# Changing a minibinder against a Gemella N-acetyltransferase

The target is an N-acetyltransferase from Gemella.

Target sequence: MEFRLNSTGEKLYFGDNENIANIYLLFPKKSDKVQVITKIYVDEQYRGQGIAGKLMATVVEYANKNNIKLEATCPYAISWFEKNNKDK

Starting binder: MSKEELKKRIKELDNKILSIIDEYESKMSPYDREALSVFKSFFDIGPDDLHDAKFLLRYYERHYKESGKEIFKEIVELLKERVKAYEELEKLEQ

Predicted starting complex, target first:
Amino acid sequence: MEFRLNSTGEKLYFGDNENIANIYLLFPKKSDKVQVITKIYVDEQYRGQGIAGKLMATVVEYANKNNIKLEATCPYAISWFEKNNKDK
Amino acid sequence: MSKEELKKRIKELDNKILSIIDEYESKMSPYDREALSVFKSFFDIGPDDLHDAKFLLRYYERHYKESGKEIFKEIVELLKERVKAYEELEKLEQ
């Protein structure tokens, strides 16, 4: 499964058309170097496949490559970031 | 319980929570509907773990406290059982 980035750099999605995507992650720009993960959507037909985690890994890789600091208001993303710092 | 019995219990609890969400989602305000969707977004991440289970419990405990709606208390009680199942599962996997 390969995700695409929309033209503004604020949405990852699956498929050919971002407007009808059944799988997507929104991370709007807060400032020049900061973006905020606000929503992750996975349609019920795709549940149980770890897709939300794959979206997170993809957005983190993109952010690292582009020197973007990621923040999150989406509960899933907040939990995901907590887990990746859990060995404190 | 065995590891397999605990995994089956978690699946049963998941199905109960999803059934509640599916039944009530259309009947609720946008605020409460968004809260109901949180469990669904975690449901697809498999595998989840004790951290996620505790996070979900904290999330719905807060939402119940703020909203006062009994549907969220019902979800909280199921999530408490779910956390217990994950705690037992971790003991078996040490």

All structures and binding outcomes here are computed predictions, and experiments might show something different.

## D44A and P47A

The binder's D44, in helix 2, lies against target V42 and R47 and shares a backbone hydrogen bond with G50. Binder P47, in a loop, has no lasting contact. What's the verdict on D44A with P47A?

Favourable: predicted binding improves, and this variant becomes the baseline for further changes. Binder A44 and F43 make backbone hydrogen bonds to target R47, and A47 meets target Y76, although binder D52 loses its salt bridge to target K83. Removing proline may let the loop settle closer, but either change could be responsible.

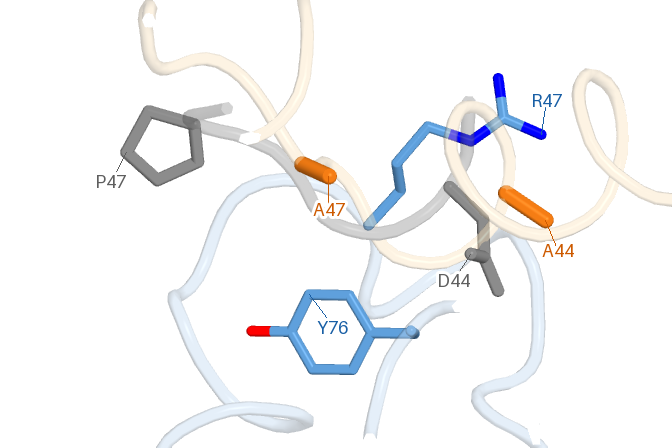
D44A and P47A near target R47 and Y76, with the old binder overlaid on the new pose, old side chains gray, new ones orange and target residues blue. Dashes in these pictures mark polar contacts in a single prediction; a bond that most other predictions lack is treated as absent in the text.

## F42Y and H51A

Binder F42, in helix 2, rests on target P75, Y76 and S79. Binder H51, in helix 3, touches target S79, E82 and K83. Is F42Y with H51A likely to strengthen binding?

No, predicted binding is far weaker, and the baseline stays. The variant has no reliable placement on the target. The added hydroxyl may be hard to bury, while alanine cannot cover the surface that histidine does.

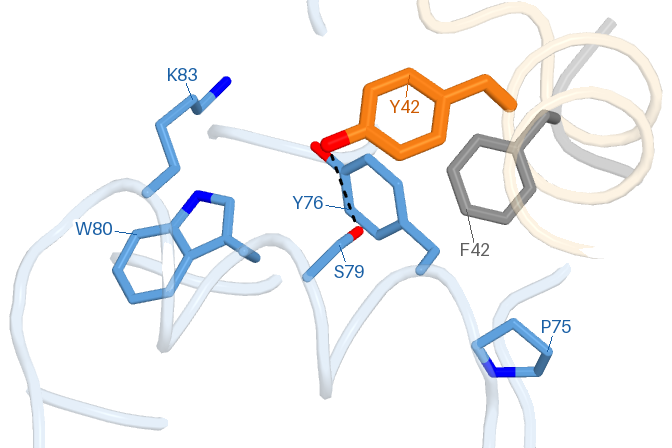
F42Y with target P75, Y76, S79, W80 and K83.

## F43M and D52E

Binder F43 leans on target R47 and makes a backbone hydrogen bond to it, while binder D52 hydrogen-bonds to target S79. Does F43M with D52E give a better, worse or equivalent binder?

A worse binder, by prediction, so neither change is kept. M43 holds no steady contact, and E52 lies against target Y76 instead of bonding to S79. Glutamate keeps the charge but may be too long for that bond.

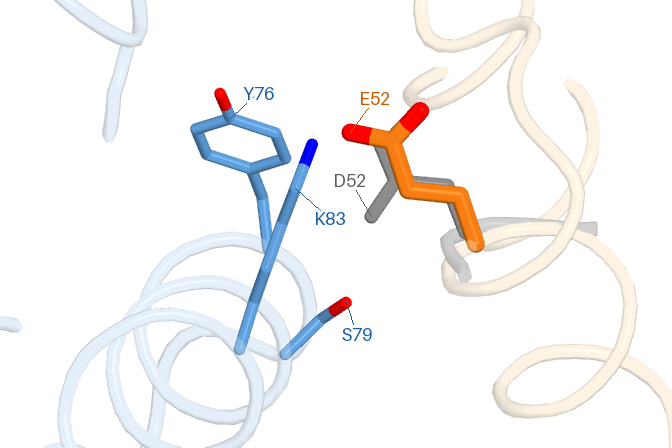
D52E with target Y76, S79 and K83.

## I45D and F55N

Binder I45 sits against target V42, A52 and Y76, and binder F55 covers target P75, I78, S79 and E82. Is I45D with F55N positive, negative or null for affinity?

Negative, as modelled, and the baseline holds. The bound arrangement is uncertain. Both changes put small polar groups where hydrophobic side chains meet largely nonpolar surfaces, so shedding water there probably costs more and returns less.

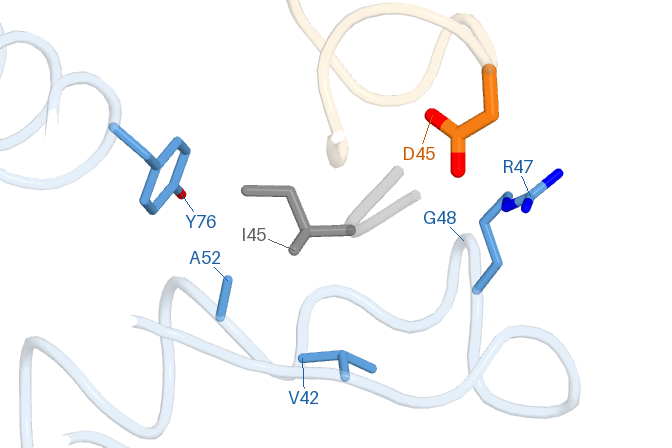
I45D, overlaid on the baseline pose, with target V42, R47, A52 and Y76.

## F42M and F55H

The binder's F42 and F55 rings both touch target P75 and S79. If F42M and F55H were the only differences from the baseline, would binding remain the same?

No, it is expected to decrease, and both changes are dropped. No dependable pose emerges. Flexible methionine and the smaller, more polar histidine may fit around the target's proline less well than the phenyl rings do.

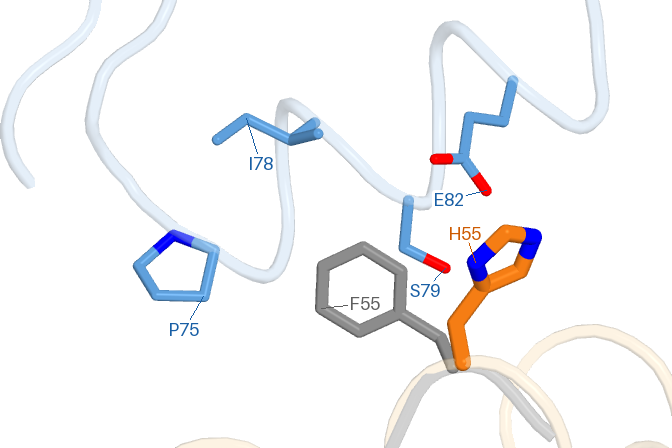
F55H, overlaid on the baseline pose, with target P75, I78, S79 and E82.

## G46L and F55N

Binder G46, in the loop, only grazes target R47 and G48, whereas binder F55 lies along the target helix from P75 to E82. Is the variant with G46L and F55N predicted to be the better binder?

No, it is predicted to be far worse and is set aside. Its contacts cannot be assigned with confidence. Asparagine probably gives up hydrophobic coverage, and leucine may restrict a loop shape that glycine allows.

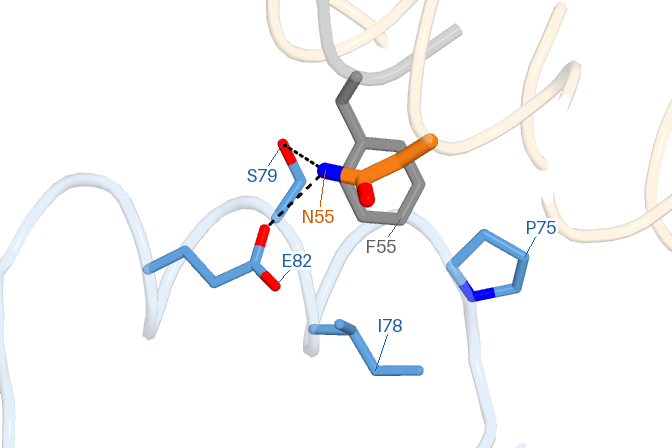
F55N with target P75, I78, S79 and E82.

## V38R and F42L

Binder V38 and F42 both meet target P75, and F42 also reaches Y76 and S79. What's the verdict on V38R with F42L?

Unfavourable, with much weaker predicted binding, so the baseline is unchanged. How this variant would sit is unclear. Arginine brings a long, charged side chain to a nonpolar contact, and leucine lacks the flat aromatic face that often suits proline. Either could hurt.

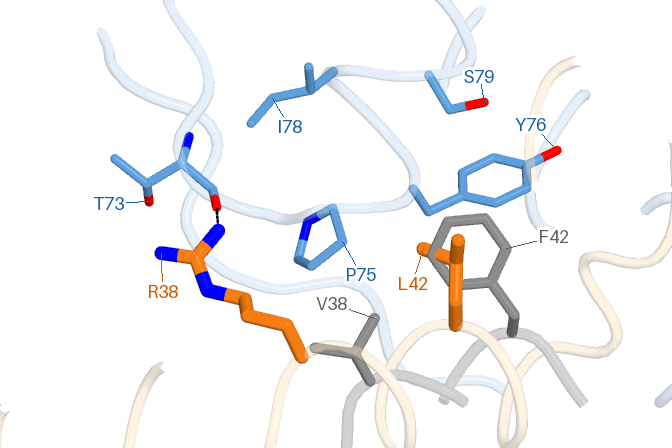
V38R and F42L with target T73, P75, Y76, I78 and S79.

## A44G and F55M

Binder A44 makes a backbone hydrogen bond to target R47, and binder F55 covers the patch around target P75 and I78. Is A44G with F55M likely to strengthen binding?

No, it is expected to weaken binding greatly, and the pair is discarded. There is no trustworthy pose to inspect. Glycine may loosen helix 2, and methionine, though hydrophobic, may be a poor substitute for a broad ring.

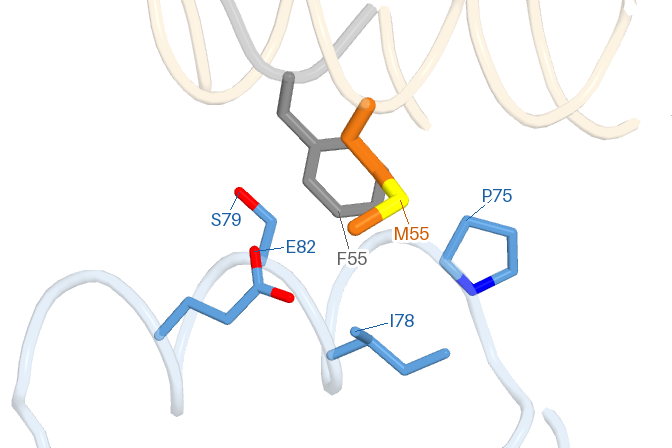
F55M with target P75, I78, S79 and E82.

## F42Y and G46W

Binder F42 occupies the surface formed by target P75, Y76 and S79, while binder G46 brushes target R47 and G48. Does F42Y with G46W make the binder better, worse or equivalent?

Worse, in the prediction, and the baseline stands. W46 takes over P75, Y76 and S79, Y42 has no stable contact, and binder A47 leaves target Y76. Tryptophan seems to replace existing contacts instead of adding to them.

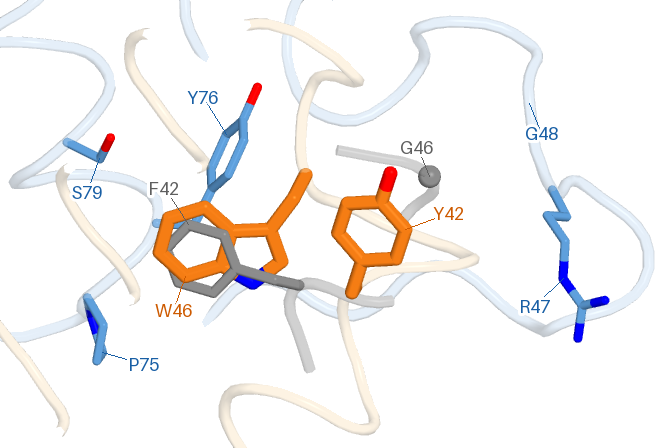
F42Y and G46W with target R47, G48, P75, Y76 and S79.

## I45L and K54R

Binder I45 contacts target V42, A52 and Y76. Binder K54, in helix 3, has no regular partner on the target. How does I45L with K54R rate for affinity: positive, negative or null?

Strongly positive, as computed, and this variant is the new baseline. L45 keeps those contacts and also reaches target I40, while R54 stays unengaged. Binder D52 regains its salt bridge to target K83, and binder F43 loses its backbone bond to target R47. Leucine branches farther from the backbone than isoleucine and plausibly fits this hydrophobic patch better, though a contribution from R54 cannot be excluded.

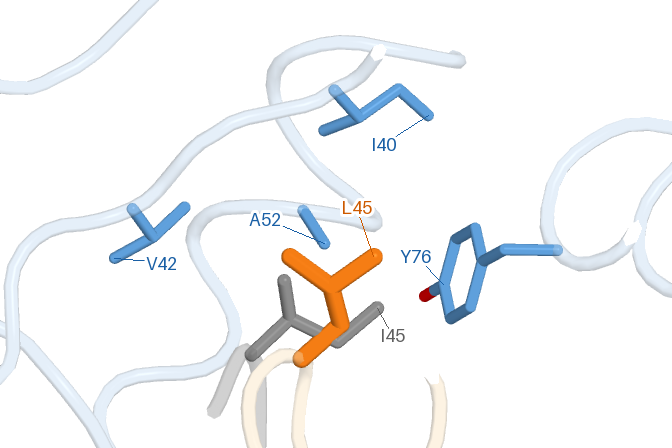
I45L with target I40, V42, A52 and Y76.

## A44Y and H51Q

Binder A44 now only skims target R47. Binder H51 lies against target S79, E82 and K83, hydrogen-bonding to E82 and the backbone of S79. With only A44Y and H51Q changed, would binding remain the same?

No, it is predicted to fall sharply, and neither change carries forward. Y44 rests on R47, but Q51 retains only the K83 contact. Glutamine can form hydrogen bonds, yet apparently misses the geometry of the histidine ring, a loss that may outweigh any gain from tyrosine.

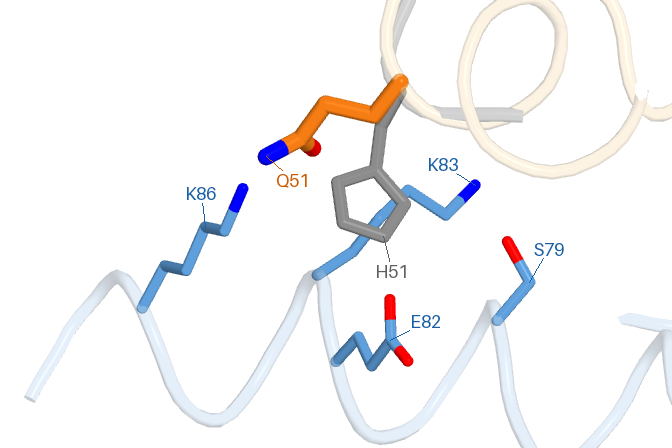
H51Q with target S79, E82, K83 and K86.

## V38M and L45Y

Binder V38 touches target P75, and binder L45 nestles among target I40, V42, A52 and Y76. Is the variant with V38M and L45Y predicted to bind better?

No, it is predicted to bind far worse, leaving the baseline in place. Its position on the target is unresolved. Tyrosine may be too bulky and polar for leucine's space, and methionine could crowd P75.

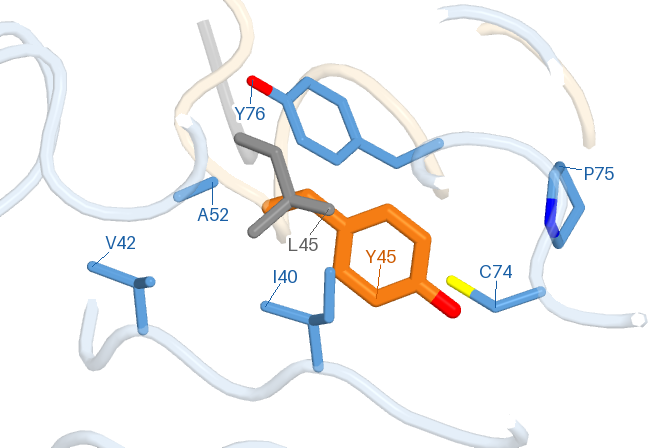
L45Y with target I40, V42, A52, C74, P75 and Y76.

## H51Y and R58W

Binder H51 hydrogen-bonds to target S79 and E82, and binder R58 forms a salt bridge with that same glutamate. What's the verdict on H51Y with R58W?

Unfavourable: modelled binding is much weaker, so both changes are left behind. No convincing complex is found. Tryptophan cannot supply the positive charge, and tyrosine probably cannot reproduce histidine's bonds, which would leave E82 poorly partnered.

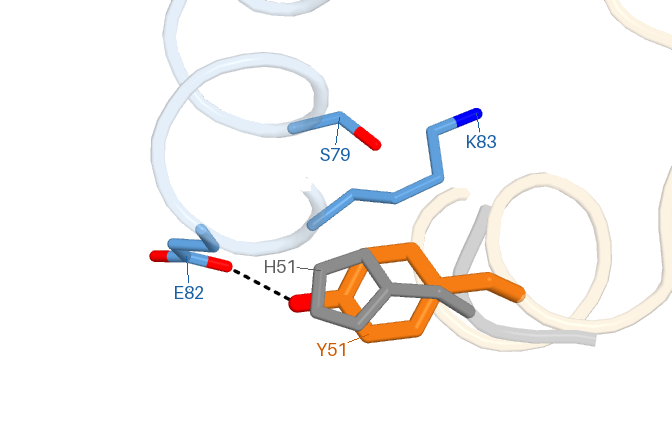
H51Y with target S79, E82 and K83.

## F42M and A47P

Binder F42 contacts target P75, Y76 and S79, and binder A47 also touches Y76. Is F42M with A47P likely to strengthen binding?

No, a large loss is predicted, and the baseline remains. M42 keeps P75 and Y76 but misses S79, while the restored proline leaves Y76 and scarcely reaches target G50. Thinner coverage of the target helix is a likely cause, and both changes may contribute.

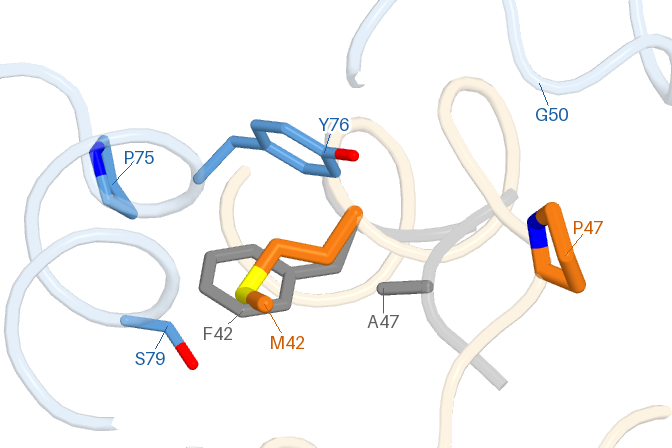
F42M and A47P with target G50, P75, Y76 and S79.

## D52E and F55S

Binder D52 has a hydrogen bond to target S79 and a salt bridge to K83. A helical turn away, binder F55 spans target P75, I78, S79 and E82. Is D52E with F55S positive, negative or null for affinity?

Strongly negative, by prediction, so the pair is not kept. The pose is too uncertain to interpret. Serine removes most of the nonpolar surface at position 55, and the longer glutamate may again misplace the carboxylate.

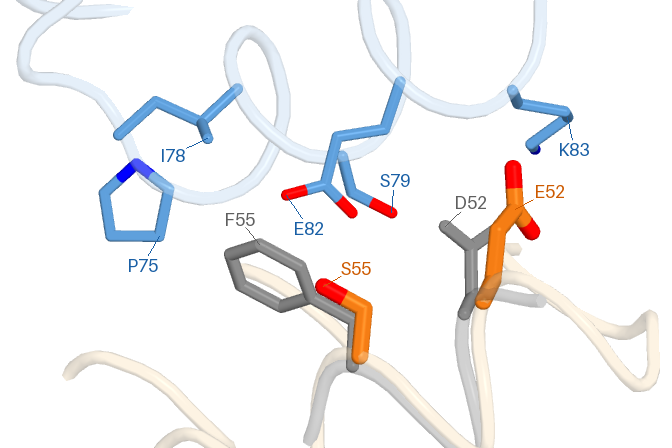
D52E and F55S, overlaid on the baseline pose, with target P75, I78, S79, E82 and K83.

## S41E and F43L

In the current baseline, neither S41 nor F43 of the binder's helix 2 keeps in contact with the target. If S41E and F43L were the only differences, would binding remain the same?

No, it is expected to increase, and this variant becomes the baseline. E41 and L43 make no lasting target contacts either, so the contacts do not explain the gain. Both residues favour helices, which might help steady this segment.

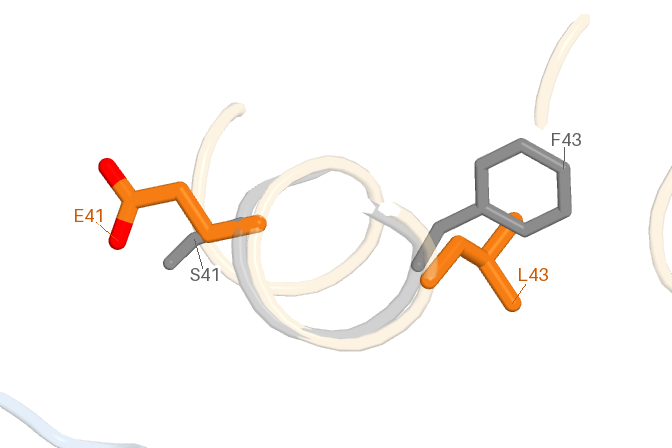
S41E and F43L, with no target residue near enough to draw.

## L45R and F55M

Binder L45 fits against target I40, V42, A52 and Y76, and binder F55 against target P75, I78, S79 and E82. Does L45R with F55M yield a better, worse or equivalent binder?

A far worse binder, as modelled, and the baseline is retained. The variant cannot be placed reliably. Burying arginine's charge in a hydrophobic patch is probably costly, and methionine again removes the ring at position 55.

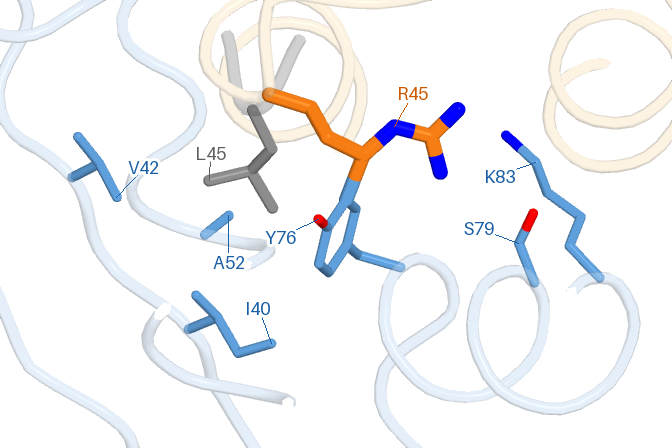
L45R with target I40, V42, A52 and Y76.

## A44G and F55H

Binder A44 now rests against target R47, while binder F55 still covers target P75, I78, S79 and E82. Is the variant with A44G and F55H predicted to be the better binder?

No, it is predicted to be far worse and is not adopted. G44 hardly meets R47. H55 keeps I78 and S79 and hydrogen-bonds to E82, but loses P75. The new bond apparently cannot repay the lost packing and any loosening of the helix by glycine.

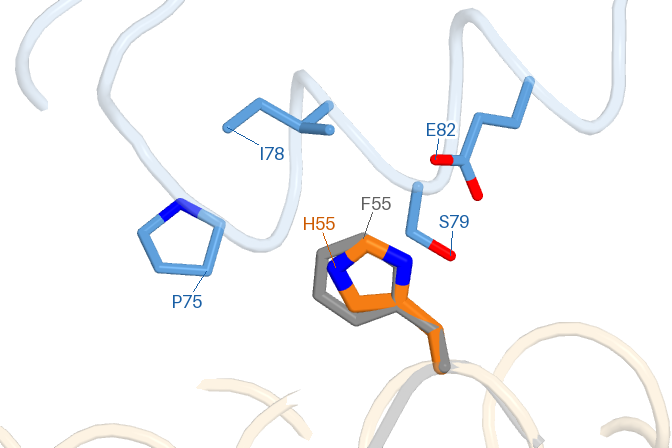
F55H with target P75, I78, S79 and E82.

## The resulting design

The best design carries S41E, F43L, D44A, I45L, P47A and K54R. It is predicted to bind far better than the starting binder, and its interface is modelled with confidence.

Final sequence: MSKEELKKRIKELDNKILSIIDEYESKMSPYDREALSVFKEFLALGADDLHDARFLLRYYERHYKESGKEIFKEIVELLKERVKAYEELEKLEQ

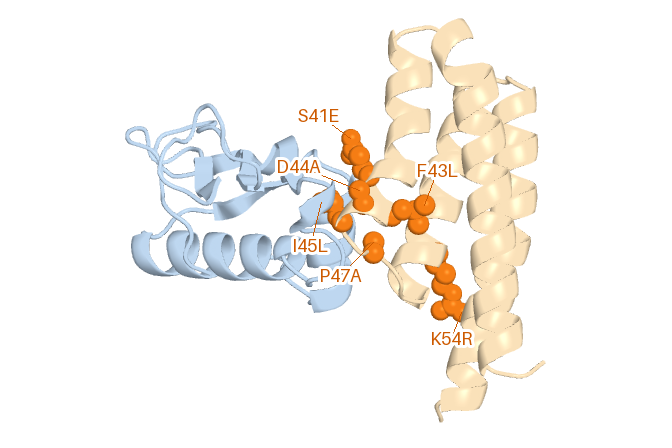
The whole final complex, with the target pale blue, the binder pale orange and side chains that differ from the start as orange spheres.

## What this target wants from a binder

Because every variant pairs two changes, preferences at single positions are inferences. The predictions favour a hydrophobic centre, with binder F42 and F55 against the target helix around P75 and S79, and V38 alongside. Leucine at binder position 45 suits the patch formed by target I40, V42, A52 and Y76. Nearby, small binder residues do well: A44 against target R47, G46 in the loop and A47 against target Y76.

At the polar edge, the predictions favour matching both length and charge. Binder H51 bonds to target S79 and E82, D52 to target S79 and K83, and R58 to target E82. Binder D49, never varied, also forms a salt bridge with K83.

The predictions argue against replacing either central phenylalanine, putting a charge or tyrosine at binder position 45, or lengthening V38 or D52. They also disfavour variants with glycine at 44, bulk at 46 or proline at 47, and those that strip target E82 of its polar partners.